Biochemist: Which surface of the target does this binder cover? The target is an HTH araC/xylS-type domain-containing protein from Hyphomicrobiales, possibly just one domain of it, and the design is a 93-residue minibinder.

Target: MSLRSFTRHFKKKTGTTFTQRLLNHRLAAAQRLLETSSCSIEQVADLAGFGSTVSLRQHFTRAFSISPASYRRQFKSSPISEAA

Starting binder: SRYERAVDRAMRYVERVVAGVDDRRAVRRFRRAVRRFLRELREFARSGGDKRKGRRLYRAHEDLLDAAVGIFGMLESAQKFFGLLIDVIEALE

The two are predicted to dock like this:
Amino acid sequence: MSLRSFTRHFKKKTGTTFTQRLLNHRLAAAQRLLETSSCSIEQVADLAGFGSTVSLRQHFTRAFSISPASYRRQFKSSPISEAA
Amino acid sequence: SRYERAVDRAMRYVERVVAGVDDRRAVRRFRRAVRRFLRELREFARSGGDKRKGRRLYRAHEDLLDAAVGIFGMLESAQKFFGLLIDVIEALE
Repeated sequence: MSLRSFTRHFKKKTGTTFTQRLLNHRLAAAQRLLETSSCSIEQVADLAGFGSTVSLRQHFTRAFSISPASYRRQFKSSPISEAA
Repeated sequence: SRYERAVDRAMRYVERVVAGVDDRRAVRRFRRAVRRFLRELREFARSGGDKRKGRRLYRAHEDLLDAAVGIFGMLESAQKFFGLLIDVIEALE
């Protein structure tokens, strides 16, 4: 087990893995804003750290198979929302 | 030394980055994670690759990645930080 082996691991982890972690963090923030606020989709994209509504929609739909706007509507109609 | 200069550059960048972050808890967590990572890295290097110290270093690395998510708004800023840490690691090789 060597320092060179760790260096190689570090370079891999800080590239692909960190990019995915940051994306997941932004998606979670967007979900919370969609659930707890009336912010426009543009405001959600800005506050969650996406560069545009296009970027938010692309990543959100890829991750959850539903648009941000539809997610908000579905959340408001869910049994969990009604029970609250 | 080359190691000391690399650490100094990394820590100066950390302070520049966190100066713009309002979340004080996230800043404290990130600073702790950076310092723990640097300590575990040096201990692993001094040991010549001890397996228990290696596991600690891997855990410190994971904690650092998690803390960095809460600090860096831009991927490019995070990439610069990790590049400075690569310089530290290479100075110990």

Structural biologist: It covers the target's mostly helical stretch from M1 to R26, where hydrophobic L3, F6, F10 and F18 lie among charged K11, K13 and R21. The binder faces it with helices 2, 3 and 4. Every structure and binding effect we discuss is computed, and none is measured.

Biochemist: Let's call the best design so far the reference. Is the H61K/E62D/L85R/E93Y variant a tighter or a looser binder than the start?

Structural biologist: Far looser, by prediction. In the reference, binder H61 in helix 3 and L85 in helix 4 both touch target F10, E62 forms salt bridges with target K13 and R21, and E93 hydrogen-bonds to target T7. The variant cannot be placed reliably. Two positive charges beside an aromatic ring may be costly to bury, but no edit is isolated.

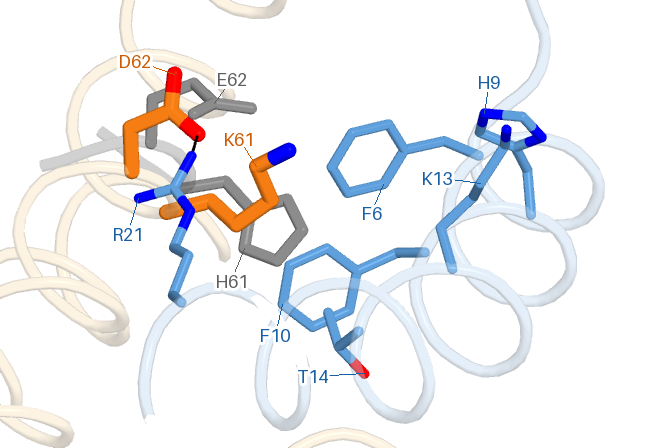
H61K/E62D near target F6, F10, K13 and R21, with old side chains gray, new ones orange and target residues blue. Each close-up shows one of several predicted models, with close polar atoms joined by dashes; the discussion ignores those that don't recur across predictions.

Biochemist: What would you expect from L41I/E93S?

Structural biologist: Expect roughly unchanged binding, so the reference stays. In helix 2, isoleucine keeps leucine's contact with target F6 and adds target L3. At the binder's tail, serine loses the hydrogen bond to target T7 and only grazes that same L3. Either both changes matter little or they offset each other.

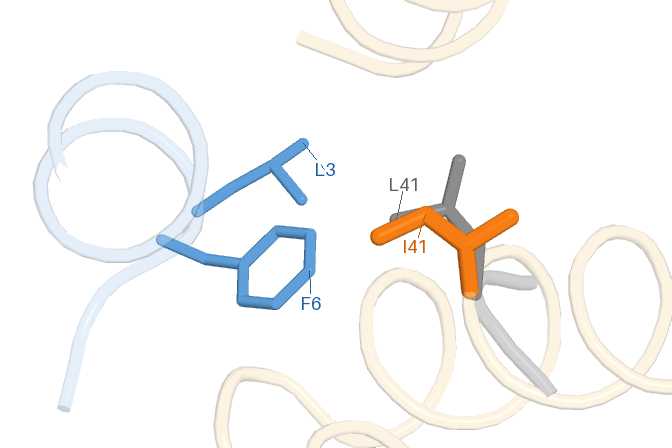
L41I beside target L3 and F6.

Biochemist: Does F72Y/F82A bind less well than the reference?

Structural biologist: Yes, far less well in the prediction. Binder F82, in helix 4, lies against target F10, T14 and F18, whereas loop residue F72 only brushes target L22. No dependable complex emerges, but I suspect the hole left when alanine replaces that well-surrounded ring.

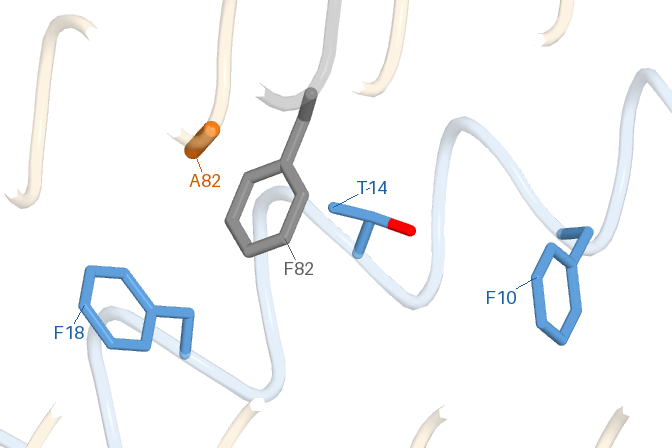
F82A with target F10, T14 and F18.

Biochemist: If I dropped A68M/I86A from a test panel, would I miss a better binder?

Structural biologist: Yes, keep it; it is predicted to bind better and becomes the reference. Position 68 in helix 3 still meets target F18, and flexible methionine may cover that ring more fully. Alanine at 86 largely withdraws from target F10 and K11. Elsewhere, binder H61 gains a hydrogen bond to target T14, while E62 loses its salt bridge to target K13. Either edit could be responsible.

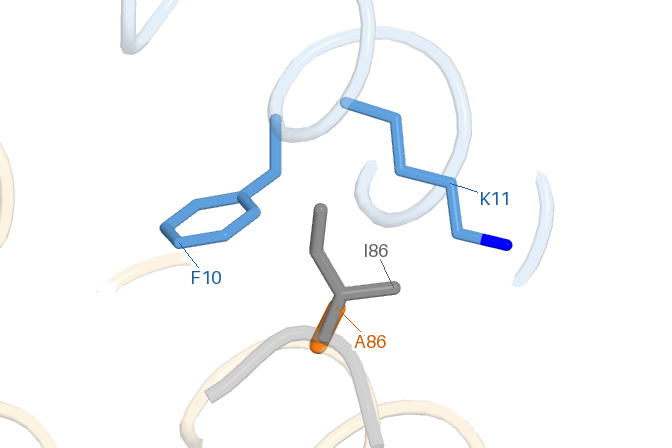
I86A next to target F10 and K11.

Biochemist: Against that new reference, is E62S/I89M tighter or looser?

Structural biologist: Predicted tighter, and both edits carry forward. Serine at 62 trades the salt bridge with target R21 for a hydrogen bond and keeps the backbone one. Methionine at 89, in helix 4, touches target F6, T7 and F10 as isoleucine does, perhaps fitting more easily without a branch. Binder E93 also gains a salt bridge to target R4.

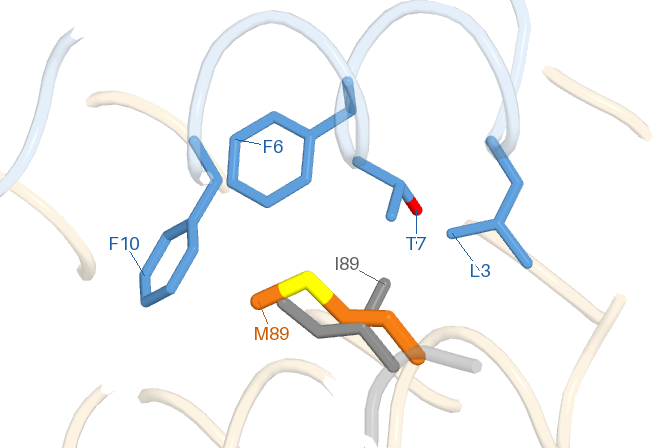
I89M among target L3, F6, T7 and F10.

Biochemist: What should I expect if L41Q/L57V is applied?

Structural biologist: Expect weaker binding, likely. Both binder positions still touch target F6, so the contacts alone don't explain it. Polar glutamine and shorter valine may simply make a poorer hydrophobic wall around the ring than two leucines.

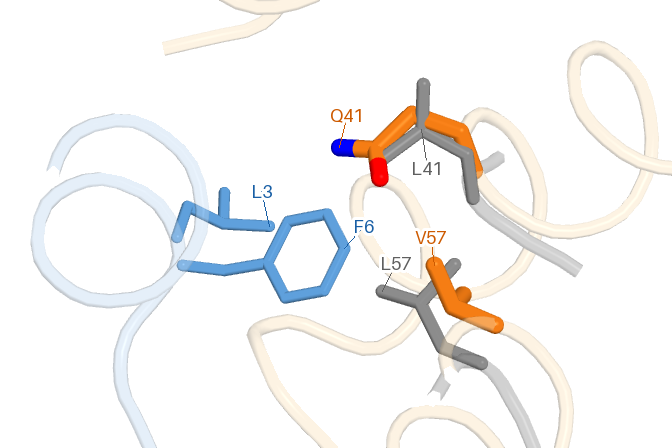
L41Q/L57V near target L3 and F6.

Biochemist: Does G73R/L92I bind less well than the reference?

Structural biologist: No, about as well in the model, and the reference stands. Loop position 73 hydrogen-bonds to target R26 through its backbone, which arginine preserves. Isoleucine at 92 settles more closely against target L3, while binder E93 loses its hydrogen bond to target T7.

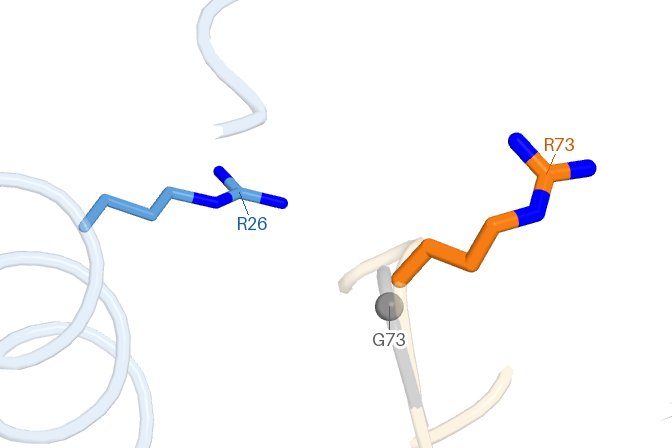
G73R beside target R26.

Biochemist: Would leaving out S62E/L65T mean missing a better binder?

Structural biologist: No, drop it; predicted binding declines sharply. Glutamate at 62 hardly reaches target R21, and the serine's hydrogen bonds vanish. Threonine at 65, in helix 3, keeps target T17 and R21 and adds F18, but offers less hydrophobic surface than leucine. Binder F37 also loses target F10, and E93 its salt bridge to target R4, suggesting a wider shift.

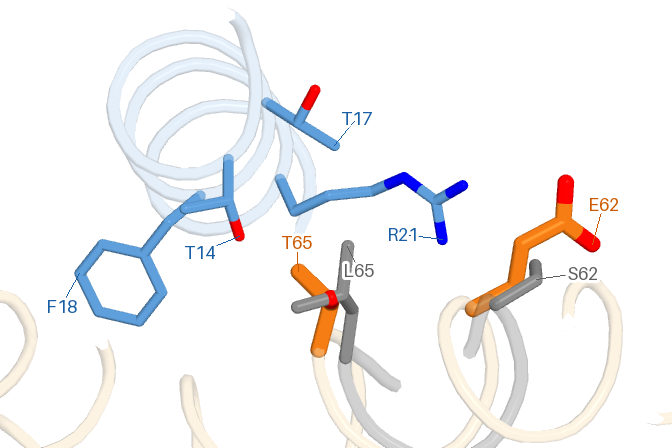
S62E/L65T with target T14, T17, F18 and R21.

Biochemist: Is L41Y/L57E a tighter or a looser binder?

Structural biologist: Much looser, as computed. Both reference leucines rest against target F6. The variant has no trustworthy placement, so I can only infer that a bulky tyrosine, a charged glutamate or both are poor neighbours for that ring.

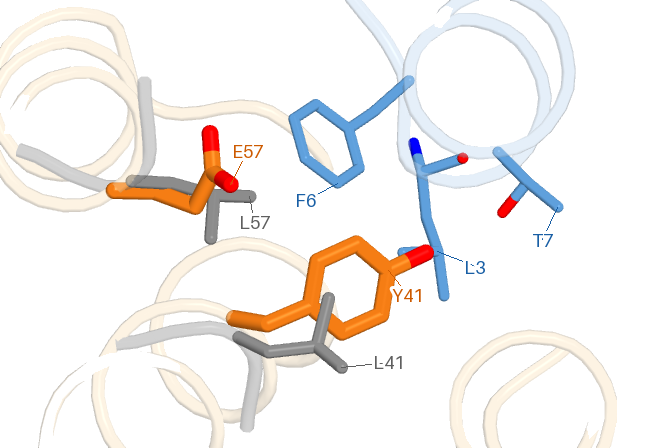
L41Y/L57E laid onto the earlier design's pose, with target L3, F6 and T7.

Biochemist: What would you expect from G20S/V27I/G54L/L75P?

Structural biologist: Expect stronger binding, probably; all four edits enter the reference. In helix 3, leucine at 54 lies against target M1, which glycine scarcely reaches. Proline at 75 contacts target T19 and L22 in place of G15, and it sits at the start of helix 4, where proline is generally well tolerated. Binder F72 also gains target F18. Binder positions 20 and 27 make no steady target contact before or after, though indirect effects remain possible.

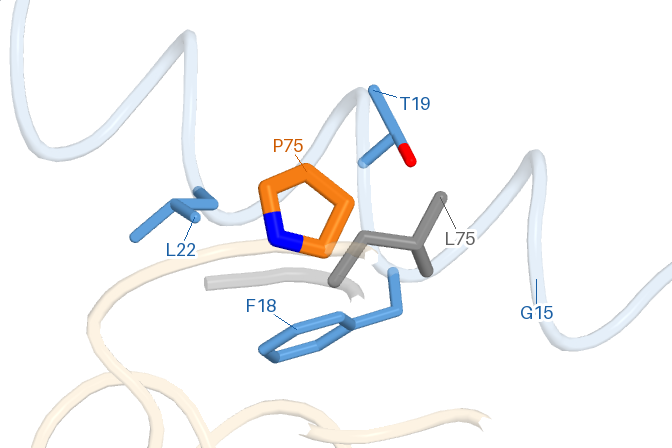
L75P near target G15, F18, T19 and L22.

Biochemist: Does P75S/M89W bind less well than this reference?

Structural biologist: Yes, predicted binding is far weaker. The edits remove the proline that meets target T19 and L22, and put a rigid double ring where methionine fits against target F6, T7 and F10. Crowding is plausible, but there is no reliable arrangement to inspect.

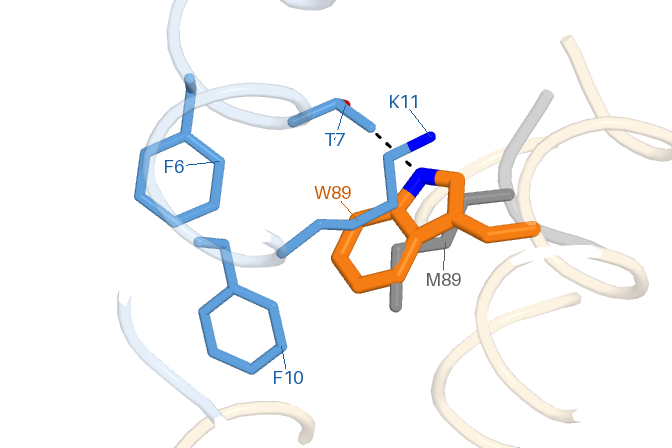
M89W with target F6, T7, F10 and K11.

Biochemist: Would I lose a better binder by skipping S62T/M89W?

Structural biologist: No, skip it; computed binding falls steeply, and the placement is again uncertain. Threonine keeps a hydroxyl at the position facing target R21, and binder P75 is retained. The shared tryptophan is therefore the likelier culprit, although it never appears alone.

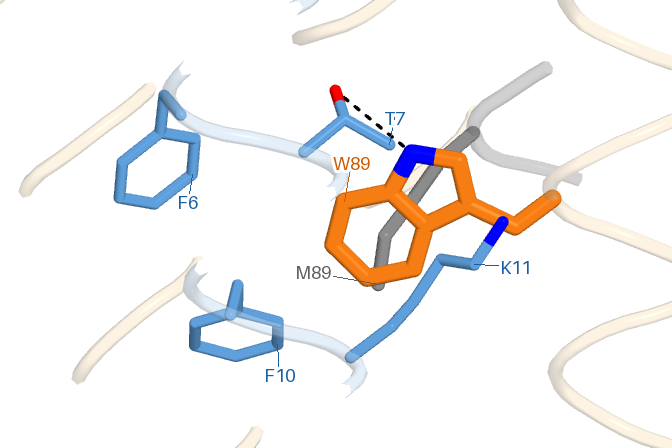
M89W from this variant, beside target F6, T7, F10 and K11.

Biochemist: Relative to the reference, is H61L/G73L tighter or looser?

Structural biologist: Looser, the prediction says. Leucine at 61 touches target F10 and T14 but cannot make histidine's hydrogen bond to that threonine. Position 73 again keeps its backbone bond to target R26, which points toward the histidine's loss as the cause. Binder L65 also loses target F18, and Y58 loses target M1.

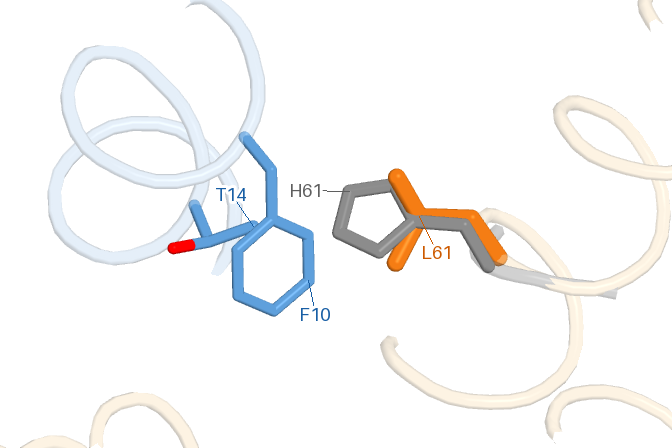
H61L next to target F10 and T14.

Biochemist: How would you expect L41M/F72Y/F82W/E93N to fare?

Structural biologist: Expect it to bind more weakly. Position 41 loses steady contact with target F6, as does 72 with target F18. Tryptophan at 82 keeps target F10, T14 and F18 but not G15. Asparagine at 93 hydrogen-bonds to the backbone of target R4, giving up the salt bridge and the bond to target T7. Several losses may add up.

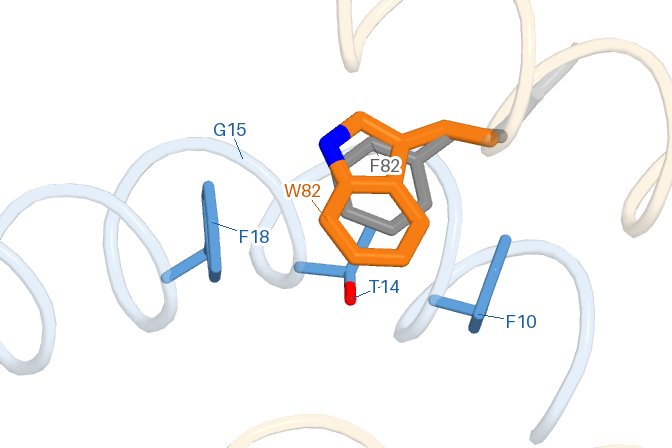
F82W among target F10, T14, G15 and F18.

Biochemist: Does L57I/F82K bind less well?

Structural biologist: Yes, much less well by prediction. Isoleucine keeps position 57, a neighbour of target F6, hydrophobic, while lysine puts a charge where binder F82 spans target F10 and F18. The new contacts can't be established, but as with alanine, losing the ring seems the main cost.

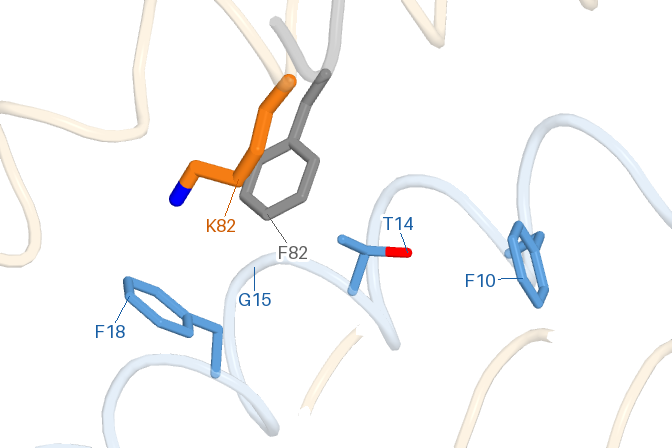
F82K with target F10, T14, G15 and F18.

Biochemist: Suppose I drop F44L/L65Q. Am I missing a better binder?

Structural biologist: No; modelled binding is far worse. In helix 2, leucine at 44 keeps target L3 but loses S2. Glutamine at 65 replaces leucine's packing against target T17 and F18 with hydrogen bonds to T17 and the F18 backbone. Those bonds may not repay the cost of taking an amide out of water and losing hydrophobic cover.

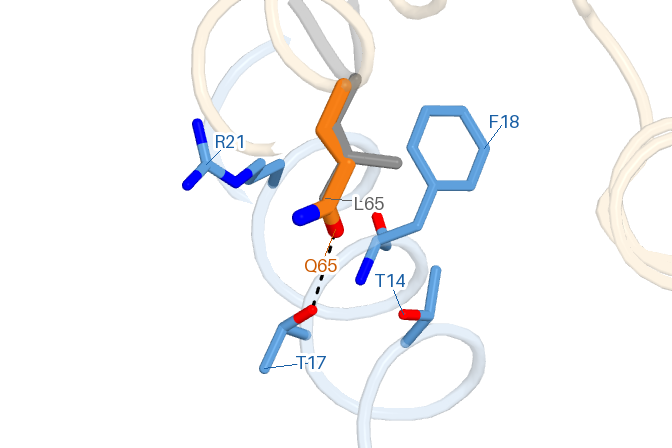
L65Q near target T14, T17, F18 and R21.

Biochemist: Is A86Y/E93W tighter or looser than the reference?

Structural biologist: Predicted looser. Tyrosine at 86 reaches target T7 as well as K11, and tryptophan at 93 lies along target L3, R4 and T7. However, binder E93's salt bridge and hydrogen bond disappear, as does E90's salt bridge to target K11. Aromatic bulk seems a poor substitute for charge pairing here.

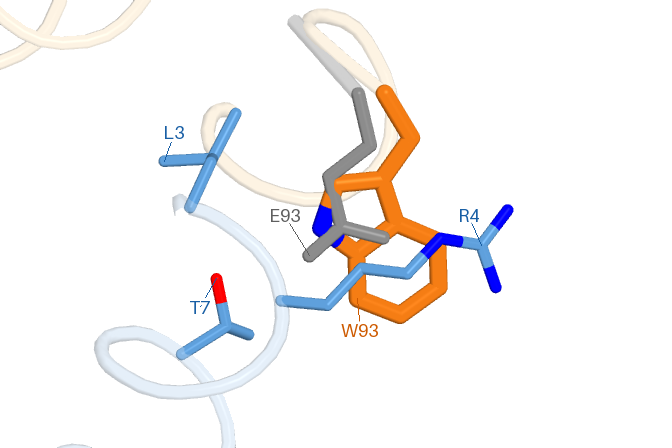
E93W beside target L3, R4 and T7.

Biochemist: What would you expect with F44Y/S62E/F72L/M74D?

Structural biologist: Expect weaker binding, likely. Tyrosine at 44 adds a hydrogen bond to the backbone of target M1, and this time glutamate at 62 does form a salt bridge with target R21. But leucine at 72 only skims target F18, and aspartate at 74 brings a charge near target F18 and L22. Those loop edits may outweigh the polar gains.

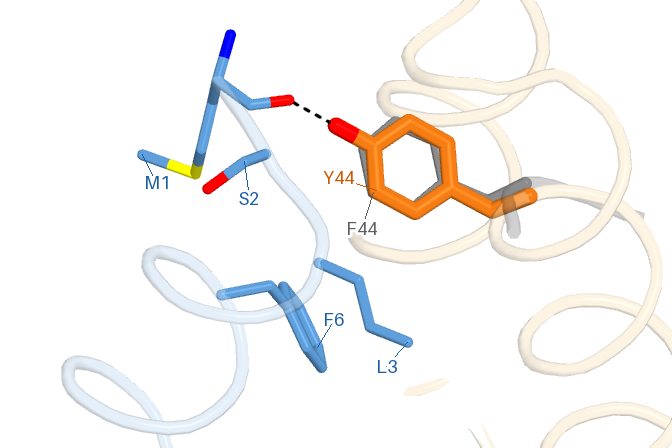
F44Y with target M1, S2, L3 and F6.

Biochemist: Which design comes out best overall?

Structural biologist: The one carrying G20S/V27I/G54L/E62S/A68M/L75P/I86A/I89M. It is predicted to bind far better than the start, with a confidently modelled interface.

Its sequence: SRYERAVDRAMRYVERVVASVDDRRAIRRFRRAVRRFLRELREFARSGGDKRKLRRLYRAHSDLLDAMVGIFGMPESAQKFFGLLADVMEALE

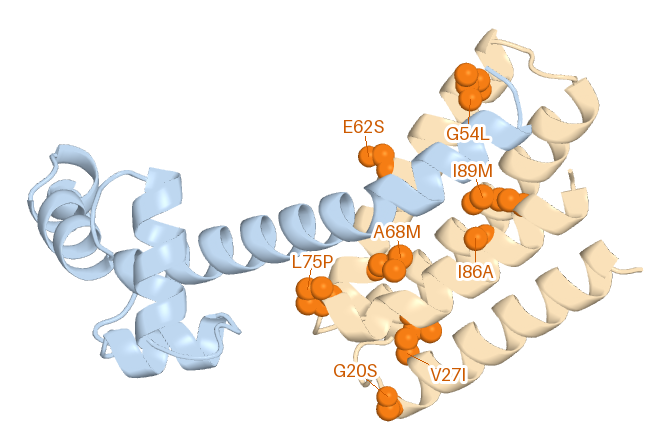
The whole final complex, with the target pale blue, the binder pale orange and side chains that differ from the start as orange spheres.

Biochemist: So what does this target want from a binder?

Structural biologist: The predictions favor close hydrophobic cover for its three phenylalanines. Binder F37, L41, L57, Y58 and M89 surround target F6; binder F37, F82, L85 and M89 meet target F10; and binder L65, M68, F72 and F82 cover target F18. At the edges, they favor a design with leucine at 54 against target M1 and proline at 75 against target T19 and L22.

Around that core they favor polar partners: binder H61 for target T14, S62 and D66 for target R21, and glutamates at 90 and 93 for target K11 and R4. Position 86 can be small, and position 73 holds target R26 through its backbone with every side chain tried.

Because edits come in groups, the warnings are inferences. The predictions argue against charged or polar side chains in the hydrophobic core, losing the ring at 82, tryptophan at 89, and trading the rim's salt bridges for bulk.